Editing a minibinder against a DUF3848 domain-containing protein

The target is a DUF3848 domain-containing protein from Eubacteriales.

Target sequence, possibly a single domain of the protein: MQPLERMTDKMRESEMNPYYRERKRELNHQLYERVQSELAVFYKEMLRRTPEEIYESAHEIVARYEIAAAFSGTDYSPASVRALLKSPNLLDDIYKEWQEHGSLPPGGLKELIEEFRKYMVKTEQILSGQER

Starting binder sequence: MKKEEEEEEELRELALEVIIEAGKAFKKENYYRKFKKNILKEIRSEFRKNKKNPKKLKKALKKLAKKFKKLKKKLKKKK

Folding the sequences together gives this model.
């Protein structure tokens, strides 16, 4: 009982304590590694194409690398990282959002990713409520 | 046979490197808007011009990769 009560108090101070910062750093590192792994898979899939098919895919290649670069040095909350990691392939999902919008929002790629993050967090909340 | 496969793999890797380095040069907004069409058009032109001559395409792609790496460095120094 007392550990749970102290945990609640520590959660209010937790953004500044060492355990929260280390956990947040670890999760953001996992997110980065996941995105880099997805990019490496995409790169290997492109290497199976002819040189002509590769240059015809130039827009997608650039977009996926830009999306991956947007995850460098992110400082998302642990809850946000866990929601994002629910996506089986972040580069695919975000690239498809970019294509469906036809253009970037005024805040650019960072805003598109932020909207996707909010969608993932909200979807998880809805699915948890619906299962009840 | 093996040599031809190794050269084709190198050509595909160079093609990807050129595109990736061109994408890194897009990060500056003013260069993104001005160079997007021209940079991608230049890459496509080299692929189409040289697609039946792998040695010429390899040389052209190496030159483009160096060009975009140099452009990225120049853009960083202006800040």
């Amino acid at each position: 009982m007392q550990p749970l009560e102290r945990m609640t108090d520590k959660m209010r101070e937790s953004e500044m304590n060492p355990y929260y910062r280390e956990r947040k750093r670890e999760l953001n590192h996992q997110l980065y590694e996941r995105v880099q792994s997805e990019l490496a898979v995409f790169y290997k899939e492109m290497l199976r194409r002819t040189p002509e098919e590769i240059y015809e895919s130039a827009h997608e290649i650039v977009a996926r690398y830009e999306i991956a670069a947007a995850f460098s040095g992110t400082d998302y909350s642990p809850a946000s990282v866990r929601a994002l990691l629910k996506s089986p392939n972040l580069l695919d999902d975000i690239y498809k959002e970019w294509q469906e919008h036809g253009s970037l929002p005024p805040g650019g790629l960072k805003e598109l990713i932020e909207e996707f993050r909010k969608y993932m967090v909200k979807t998880e909340q809805i699915l948890s409520g619906q299962e009840r | 046979m093996k040599k031809e496969e190794e050269e084709e793999e190198e050509l595909r890797e160079l093609a990807l490197e050129v595109i990736i380095e061109a994408g890194k040069a897009f990060k500056k907004e003013n260069y993104y808007r001005k160079f997007k069409k021209n940079i991608l058009k230049e890459i496509r032109s080299e692929f189409r011009k040289n697609k039946k001559n792998p040695k010429k395409l390899k040389k052209a792609l190496k030159k483009l990769a160096k060009k975009f790496k140099k452009l990225k460095k120049k853009l960083k120094k202006k800040k």

Every structure here is a model, and every verdict on binding is computed from such models rather than measured.

Problem. The first step makes E13→D and I20→V in helix 1 of the starting binder. How does the result compare with its parent, the best design so far?

Solution. Predicted binding is reduced, and both edits are dropped. In the parent, binder E13 grazes target Y43 and L47, while binder I20 rests against target Y43 and Y65. With both side chains shortened, the binder cannot be placed reliably. Poorer coverage of the tyrosines is a possible cause, but neither edit is tested alone.

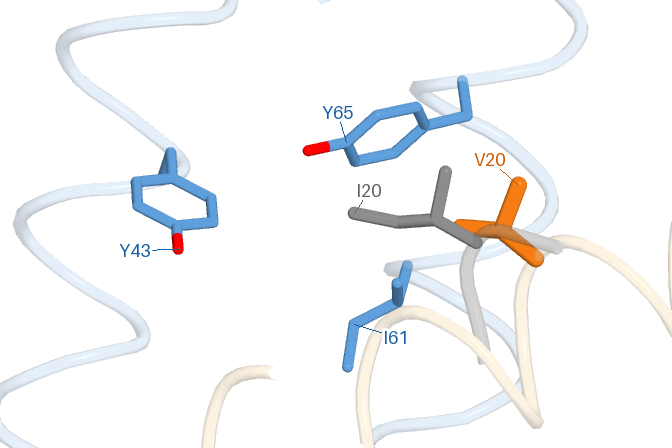
Binder I20→V beside target Y43, I61 and Y65, with the old side chain gray, the new one orange and target residues blue. Each close-up shows one of several predicted models, with close polar atoms joined by dashes; a bond that most other predictions lack is treated as absent in the text.

Problem. What happens with F26→M in binder helix 1 and Y32→Q in the following loop?

Solution. Predicted binding is unchanged, so the parent stays. Binder F26 brushes target E66, and the methionine brushes target V62 instead. Binder position 32 has no lasting contact as either residue, so there seems to be little at stake in either swap.

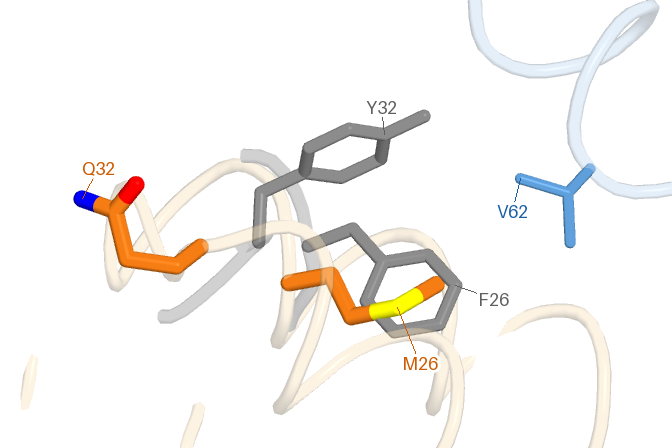
Binder F26→M and Y32→Q with target V62, the old binder superimposed on the new pose.

Problem. What is the effect of I19→M in binder helix 1 together with K36→H in helix 2?

Solution. Predicted affinity decreases, and neither edit is kept. In the parent, binder I19 sits against the nonpolar target residues I54, A58 and I61, and binder K36 lies on target H59. The edited binder has no trustworthy modelled position, so its contacts cannot be compared. A longer, more flexible methionine may fit that patch less snugly than branched isoleucine, but the histidine could also account for the loss.

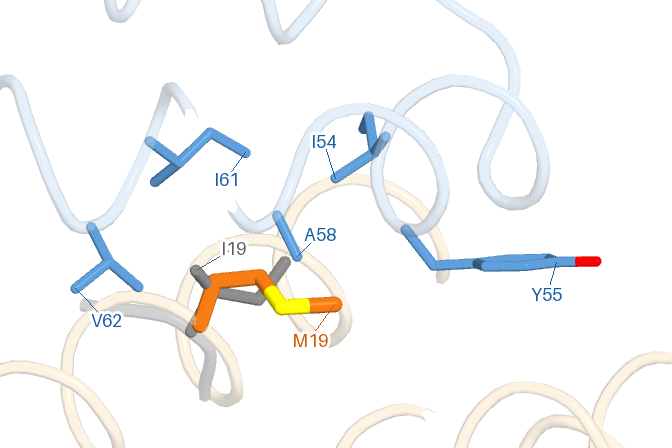
Binder I19→M facing target I54, Y55, A58, I61 and V62.

Problem. This step pairs E13→I in helix 1 with Y32→D in the loop. How does the binder fare?

Solution. It comes out ahead in the prediction and becomes the parent. The contacts do not explain the gain: binder I13 only skims target Y43 and L47, as the glutamate did, and position 32 still has no steady partner. Isoleucine may suit that largely nonpolar patch better than a charge does, though either edit could be responsible.

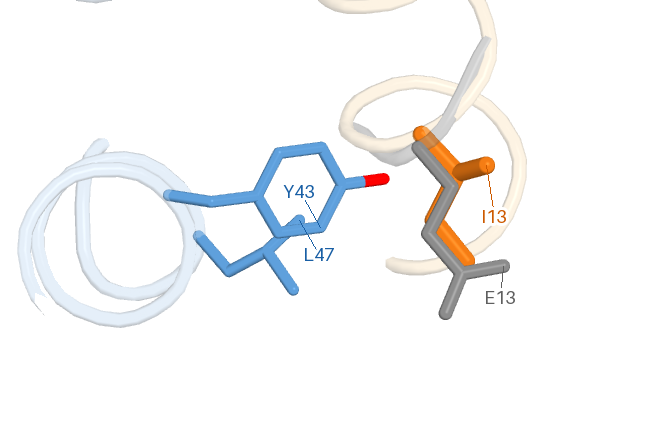
Binder E13→I near target Y43 and L47.

Problem. What do L11→I in helix 1 and K41→E in helix 2 do to predicted affinity?

Solution. Predicted affinity increases greatly, and both edits carry forward. In the parent, binder L11 hardly reaches target P51, whereas I11 sits against it. Isoleucine branches closer to the backbone, which may fit the proline ring better. Binder position 41 makes no consistent contact before or after, but its charge reversal could also contribute.

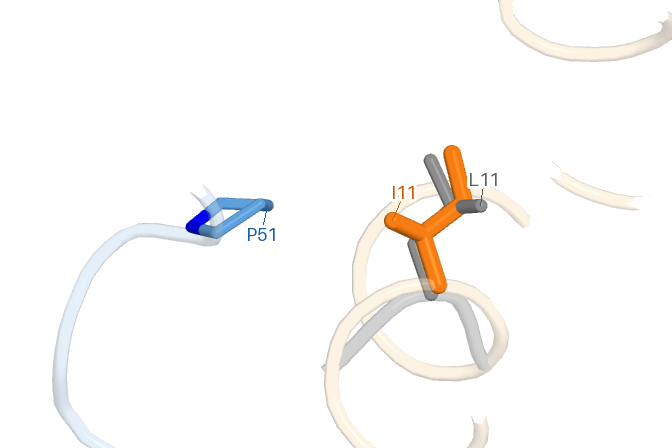
Binder L11→I next to target P51.

Problem. Helix 1 receives R12→W and I19→V. Where does this leave the design?

Solution. It falls far behind in the prediction and is discarded. Binder R12 lies along target L47, P51 and I54 and hydrogen-bonds to the backbone of target R49. Binder I19 nestles among target I54, A58 and I61. The edited binder has no dependable modelled position. A rigid tryptophan probably cannot follow arginine's path, and valine may underfill the nonpolar patch, but their effects cannot be separated.

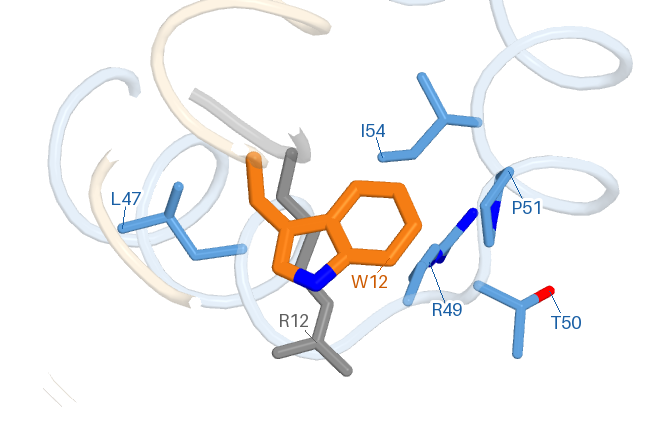
Binder R12→W with target L47, R49, P51 and I54.

Problem. What is the effect of A15→V alone, in helix 1?

Solution. Predicted binding is improved, and V15 joins the parent. Binder A15 makes only glancing contact with target I54, while valine presses against both I54 and Y55 of the target. The gain belongs to this single edit, most likely because the added methyl groups fill spare room and bury nonpolar surface.

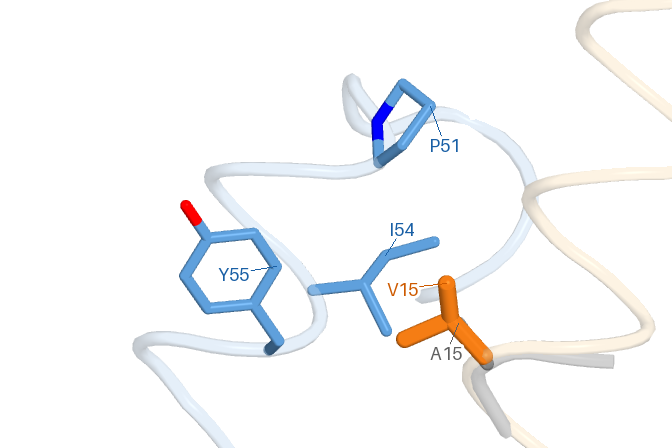
Binder A15→V beside target P51, I54 and Y55.

Problem. How does the prediction respond to K52→N, in the loop after binder helix 2?

Solution. Predicted affinity holds level, and the edit is not kept. Neither lysine nor asparagine engages the target steadily here, which probably explains why removing the charge matters so little.

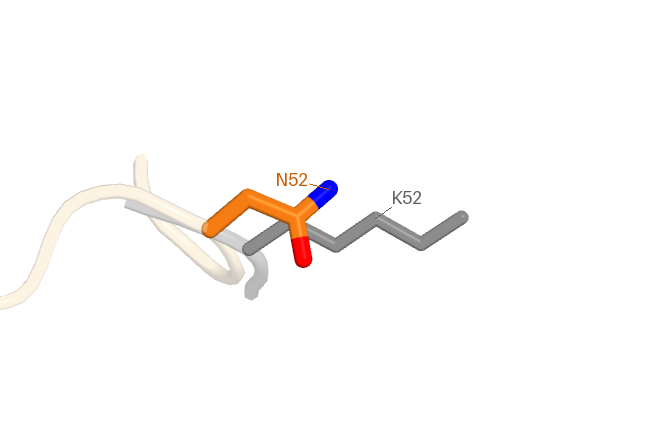
Binder K52→N, with no target residue near enough to draw.

Problem. What follows from R12→K in helix 1?

Solution. Predicted binding is unchanged, and the parent keeps R12. Lysine covers the same target residues, L47, P51 and I54, and hydrogen-bonds to the backbone of target L47 as well as R49. Elsewhere, binder K27 meets target E66 and binder K36 hydrogen-bonds to target H59, without net benefit. Lysine appears to substitute because it also has a long nonpolar stem ending in a charged hydrogen-bond donor.

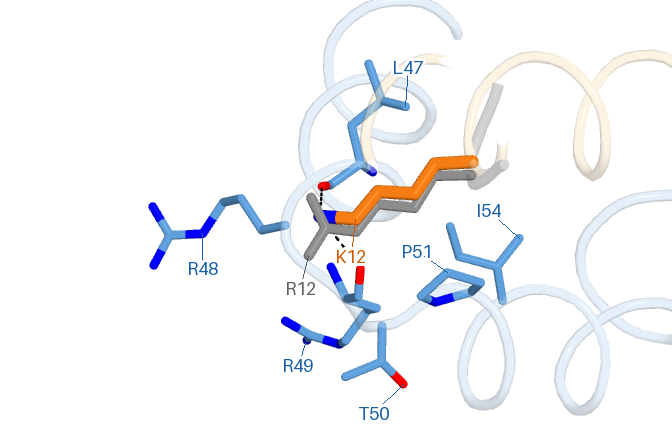
Binder R12→K among target L47, R49, P51 and I54.

Problem. Suppose R12→K comes with K55→E in binder helix 3. What then?

Solution. The design draws level in the prediction, and neither edit is adopted. Binder K12 again preserves arginine's packing and bonds to the backbone of target L47 and R49. Binder position 55 has no regular target partner with either charge.

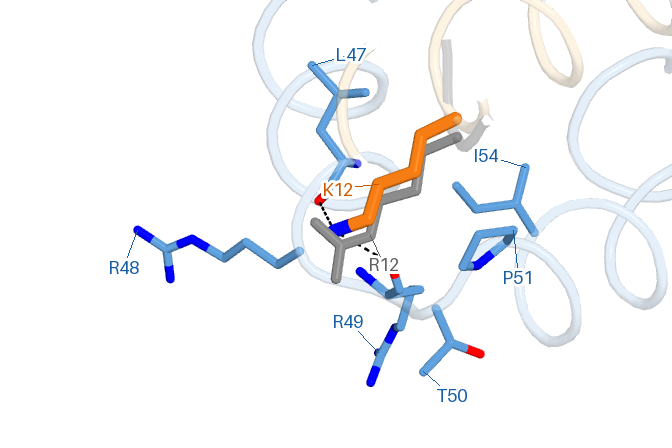
Binder R12→K alongside target residues L47 through P51, and I54.

Problem. How do G23→I and E29→N, both in helix 1, affect the design?

Solution. Predicted affinity decreases, so the parent stands. Binder G23 scarcely meets target V62 and E66, whereas isoleucine leans on target V62 and Y65. However, binder L16 loses target I61, and binder I19 loses target I54 and Y55. The new bulk may lever the helix away from its nonpolar seat. Binder position 29 also gives up a faint contact with target L104.

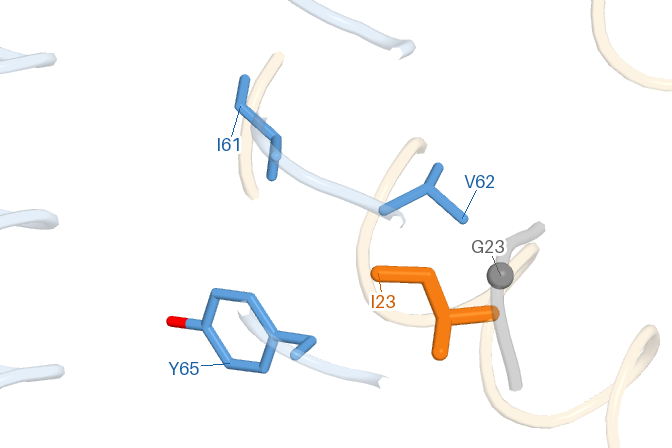
Binder G23→I facing target I61, V62 and Y65.

Problem. This step makes R12→L and F26→Y in helix 1. What is predicted?

Solution. Predicted binding is sharply reduced, and both edits are set aside. No reliable bound arrangement emerges. Binder F26 has no stable target contact in this parent, so suspicion falls on position 12, where a leucine side chain cannot reproduce arginine's hydrogen bond to the backbone of target R49. An effect of the tyrosine is not excluded.

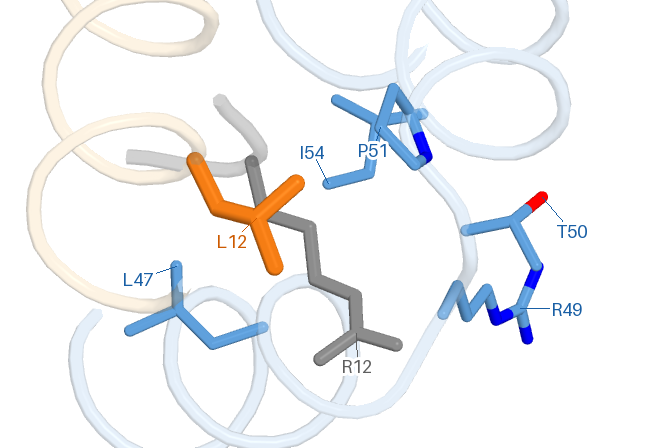
Binder R12→L near target L47, R49, P51 and I54.

Problem. What comes of combining R12→K with E29→N in helix 1?

Solution. Predicted affinity stays about the same, and the parent is retained. Binder K12 supplies its familiar packing and backbone bonds. Binder N29 lacks the glutamate's light touch on target L104, and binder F35 leaves target V62. Since E29→N is tolerated here, G23→I is the likelier cause of the earlier loss when those two were paired.

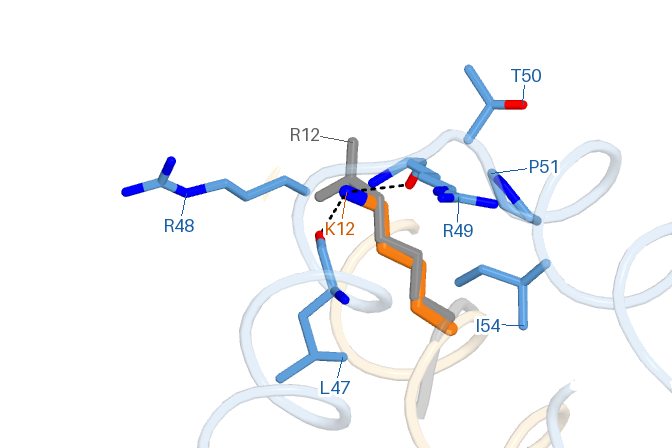
Binder R12→K with target L47, R48, R49 and P51.

Problem. How does a binder with R12→V and L16→F, a turn apart on helix 1, compare?

Solution. It comes out far behind in the prediction and is not kept. Binder V12 still contacts target L47, P51 and I54, but the bond to the target R49 backbone is gone. Binder L16 fits among target Y43, M46, L47, I54 and I61; phenylalanine trades L47 for Y65 in that set. A new salt bridge from binder K27 to target E66 does not compensate. The missing hydrogen bond, the bulkier ring or both may be responsible.

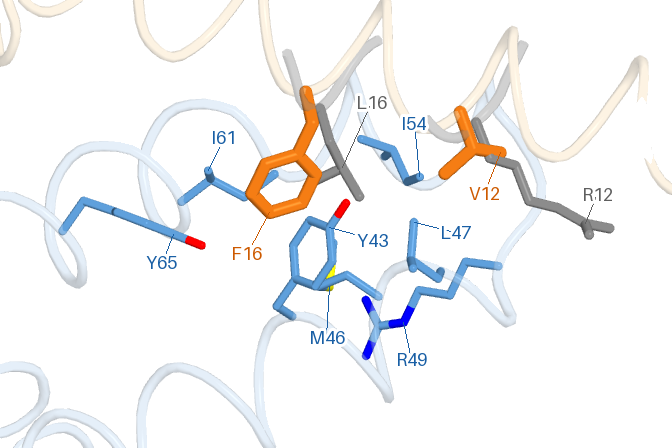
Binder R12→V and L16→F amid target Y43, M46, L47, R49, I54, I61 and Y65.

Problem. Neighboring lysines in helix 2 change through K36→L and K37→D. What is the outcome?

Solution. Predicted affinity increases, making this the new parent. Binder K36 contacts target H59, and leucine extends that packing to target V62. Binder K37 has no steady partner, while aspartate hydrogen-bonds to target H59. Nearby, binder F26 takes over from F35 against target V62, and binder Y31 gains target L104 and L109. Both edits plausibly help, one through nonpolar contact and the other by giving the histidine a polar partner.

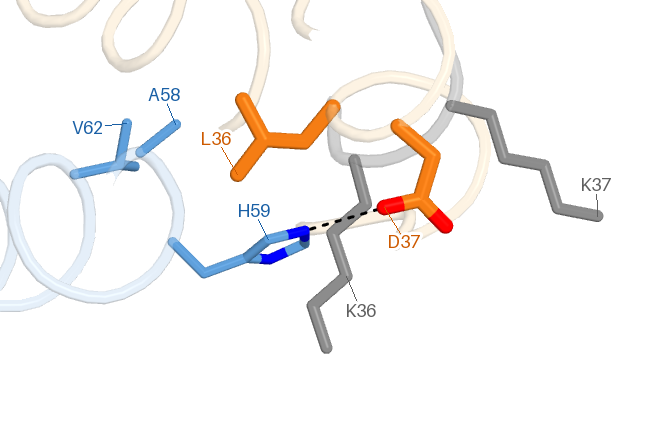
Binder K36→L and K37→D beside target A58, H59 and V62.

Problem. What do D37→Y and R44→M, both in helix 2, bring?

Solution. Predicted binding is greatly reduced, so neither is carried forward. Binder Y37 loses the hydrogen bond to target H59. Binder M44 still lies on target Y55 but, being uncharged, cannot keep arginine's salt bridge to target E56. Binder I19 and L36 also lose target Y55 and V62, respectively, although new packing forms on target A58 and E66. The lost polar pairings are a likely cause, with each edit's share unknown.

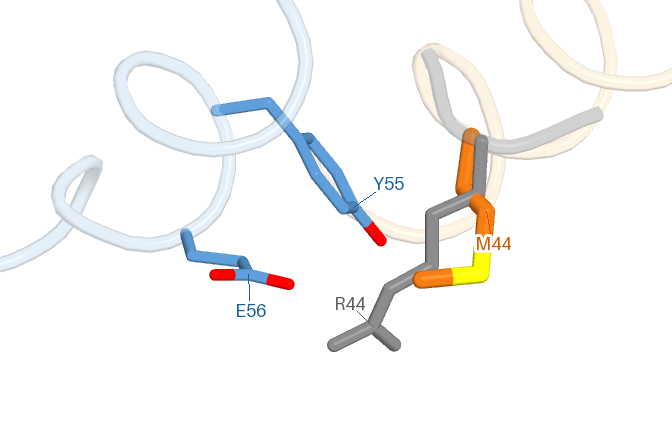
Binder R44→M next to target Y55 and E56.

Problem. This step joins I20→V in helix 1 to L36→N in helix 2. Which way does the prediction go?

Solution. The design comes out behind in the prediction, leaving the parent in place. Binder V20 keeps isoleucine's contact with target Y65, but binder N36 only grazes target H59 and no longer covers V62. Binder F26 also loses target V62, while binder I13 settles onto target L47. Polar asparagine seems a poor match for the target's valine, though I20→V, also present in the first step, may share the cost.

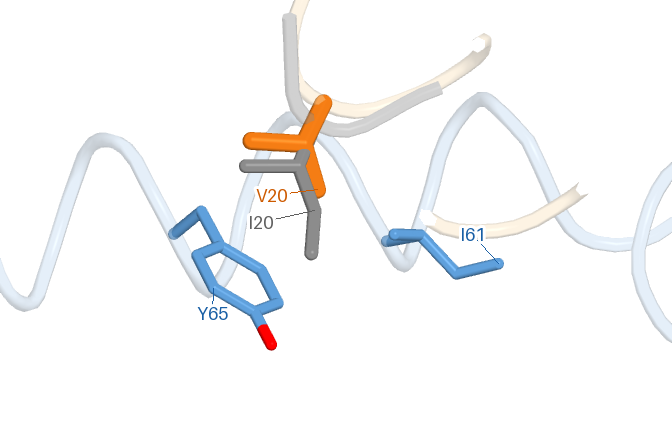
Binder I20→V near target I61 and Y65.

Problem. What results from G23→V in helix 1 together with R44→K in helix 2?

Solution. Predicted affinity decreases, and the edits are dropped. Binder K44 preserves both the packing on target Y55 and the salt bridge to target E56. Binder V23 meets target V62 and E66 more fully than glycine, and binder I20 gains target Y43. Yet binder L16 again loses target I61, and binder I19 loses target I54 and Y55. The same losses accompany G23→I, suggesting that bulk at position 23 displaces the helix.

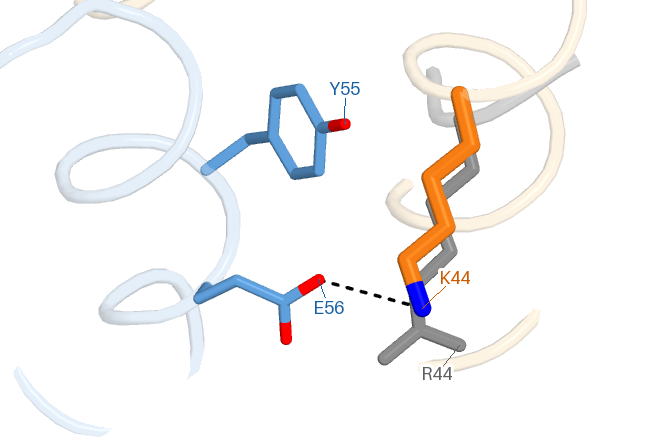
Binder R44→K beside target Y55 and E56.

Problem. How does the design respond to R33→L and F47→I in helix 2?

Solution. Predicted binding is unchanged, and the parent remains. Binder R33 skims target H59 and G102, and leucine skims only H59. Binder F47 rests on target P51 and Y55, whereas isoleucine touches them and E52 only lightly. Other packing on target Y55 and H59 is lost, but binder F26 reaches target W98, and binder L40 gains target A58 and a backbone hydrogen bond to target Y55. These shifts may roughly cancel.

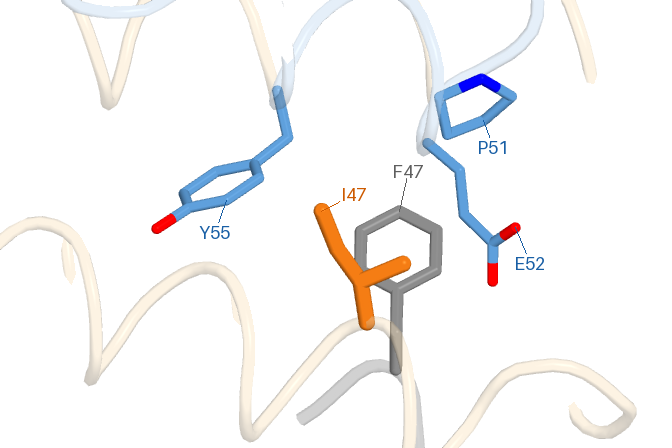
Binder F47→I with target P51, E52 and Y55.

The best design carries L11→I, E13→I, A15→V, Y32→D, K36→L, K37→D and K41→E. It comes out far ahead of the start in the prediction, with a confidently modelled interface.

Final binder sequence: MKKEEEEEEEIRILVLEVIIEAGKAFKKENYDRKFLDNILEEIRSEFRKNKKNPKKLKKALKKLAKKFKKLKKKLKKKK

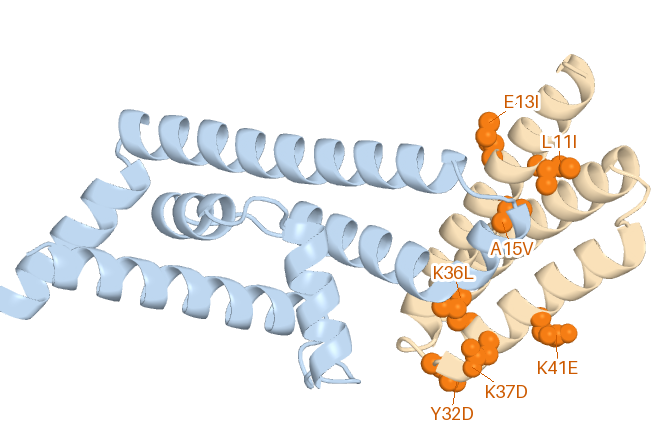
The whole final complex, with the target pale blue, the binder pale orange and side chains that differ from the start as orange spheres.

The predictions favor a closely fitted nonpolar face on binder helix 1: I11 against target P51, V15 against target I54 and Y55, L16 and I19 across the patch around target I54 and I61, and I20 against target Y65. Of the retained edits, only A15→V shows its benefit in isolation. Binder position 12 does best as arginine or lysine, which can lie along nonpolar surface while hydrogen-bonding to the target backbone.

On binder helix 2, they favor leucine at 36 against target H59 and V62, aspartate at 37 bonding to target H59, and a long, positive side chain at 44 that covers target Y55 and pairs with E56. Binder L40, I43 and F47 also surround target Y55, while binder F26 meets target V62 and binder Y31 contacts target E66, W98, L104 and L109.

The predictions argue against nonpolar replacements at binder position 12, branched bulk in place of G23, and giving up the polar pairings at 37 and 44. Designs that alter binder L16, I19 or I20, or put asparagine at 36, also fall behind. All these cautions come from paired edits, so the blame on any one residue remains an inference.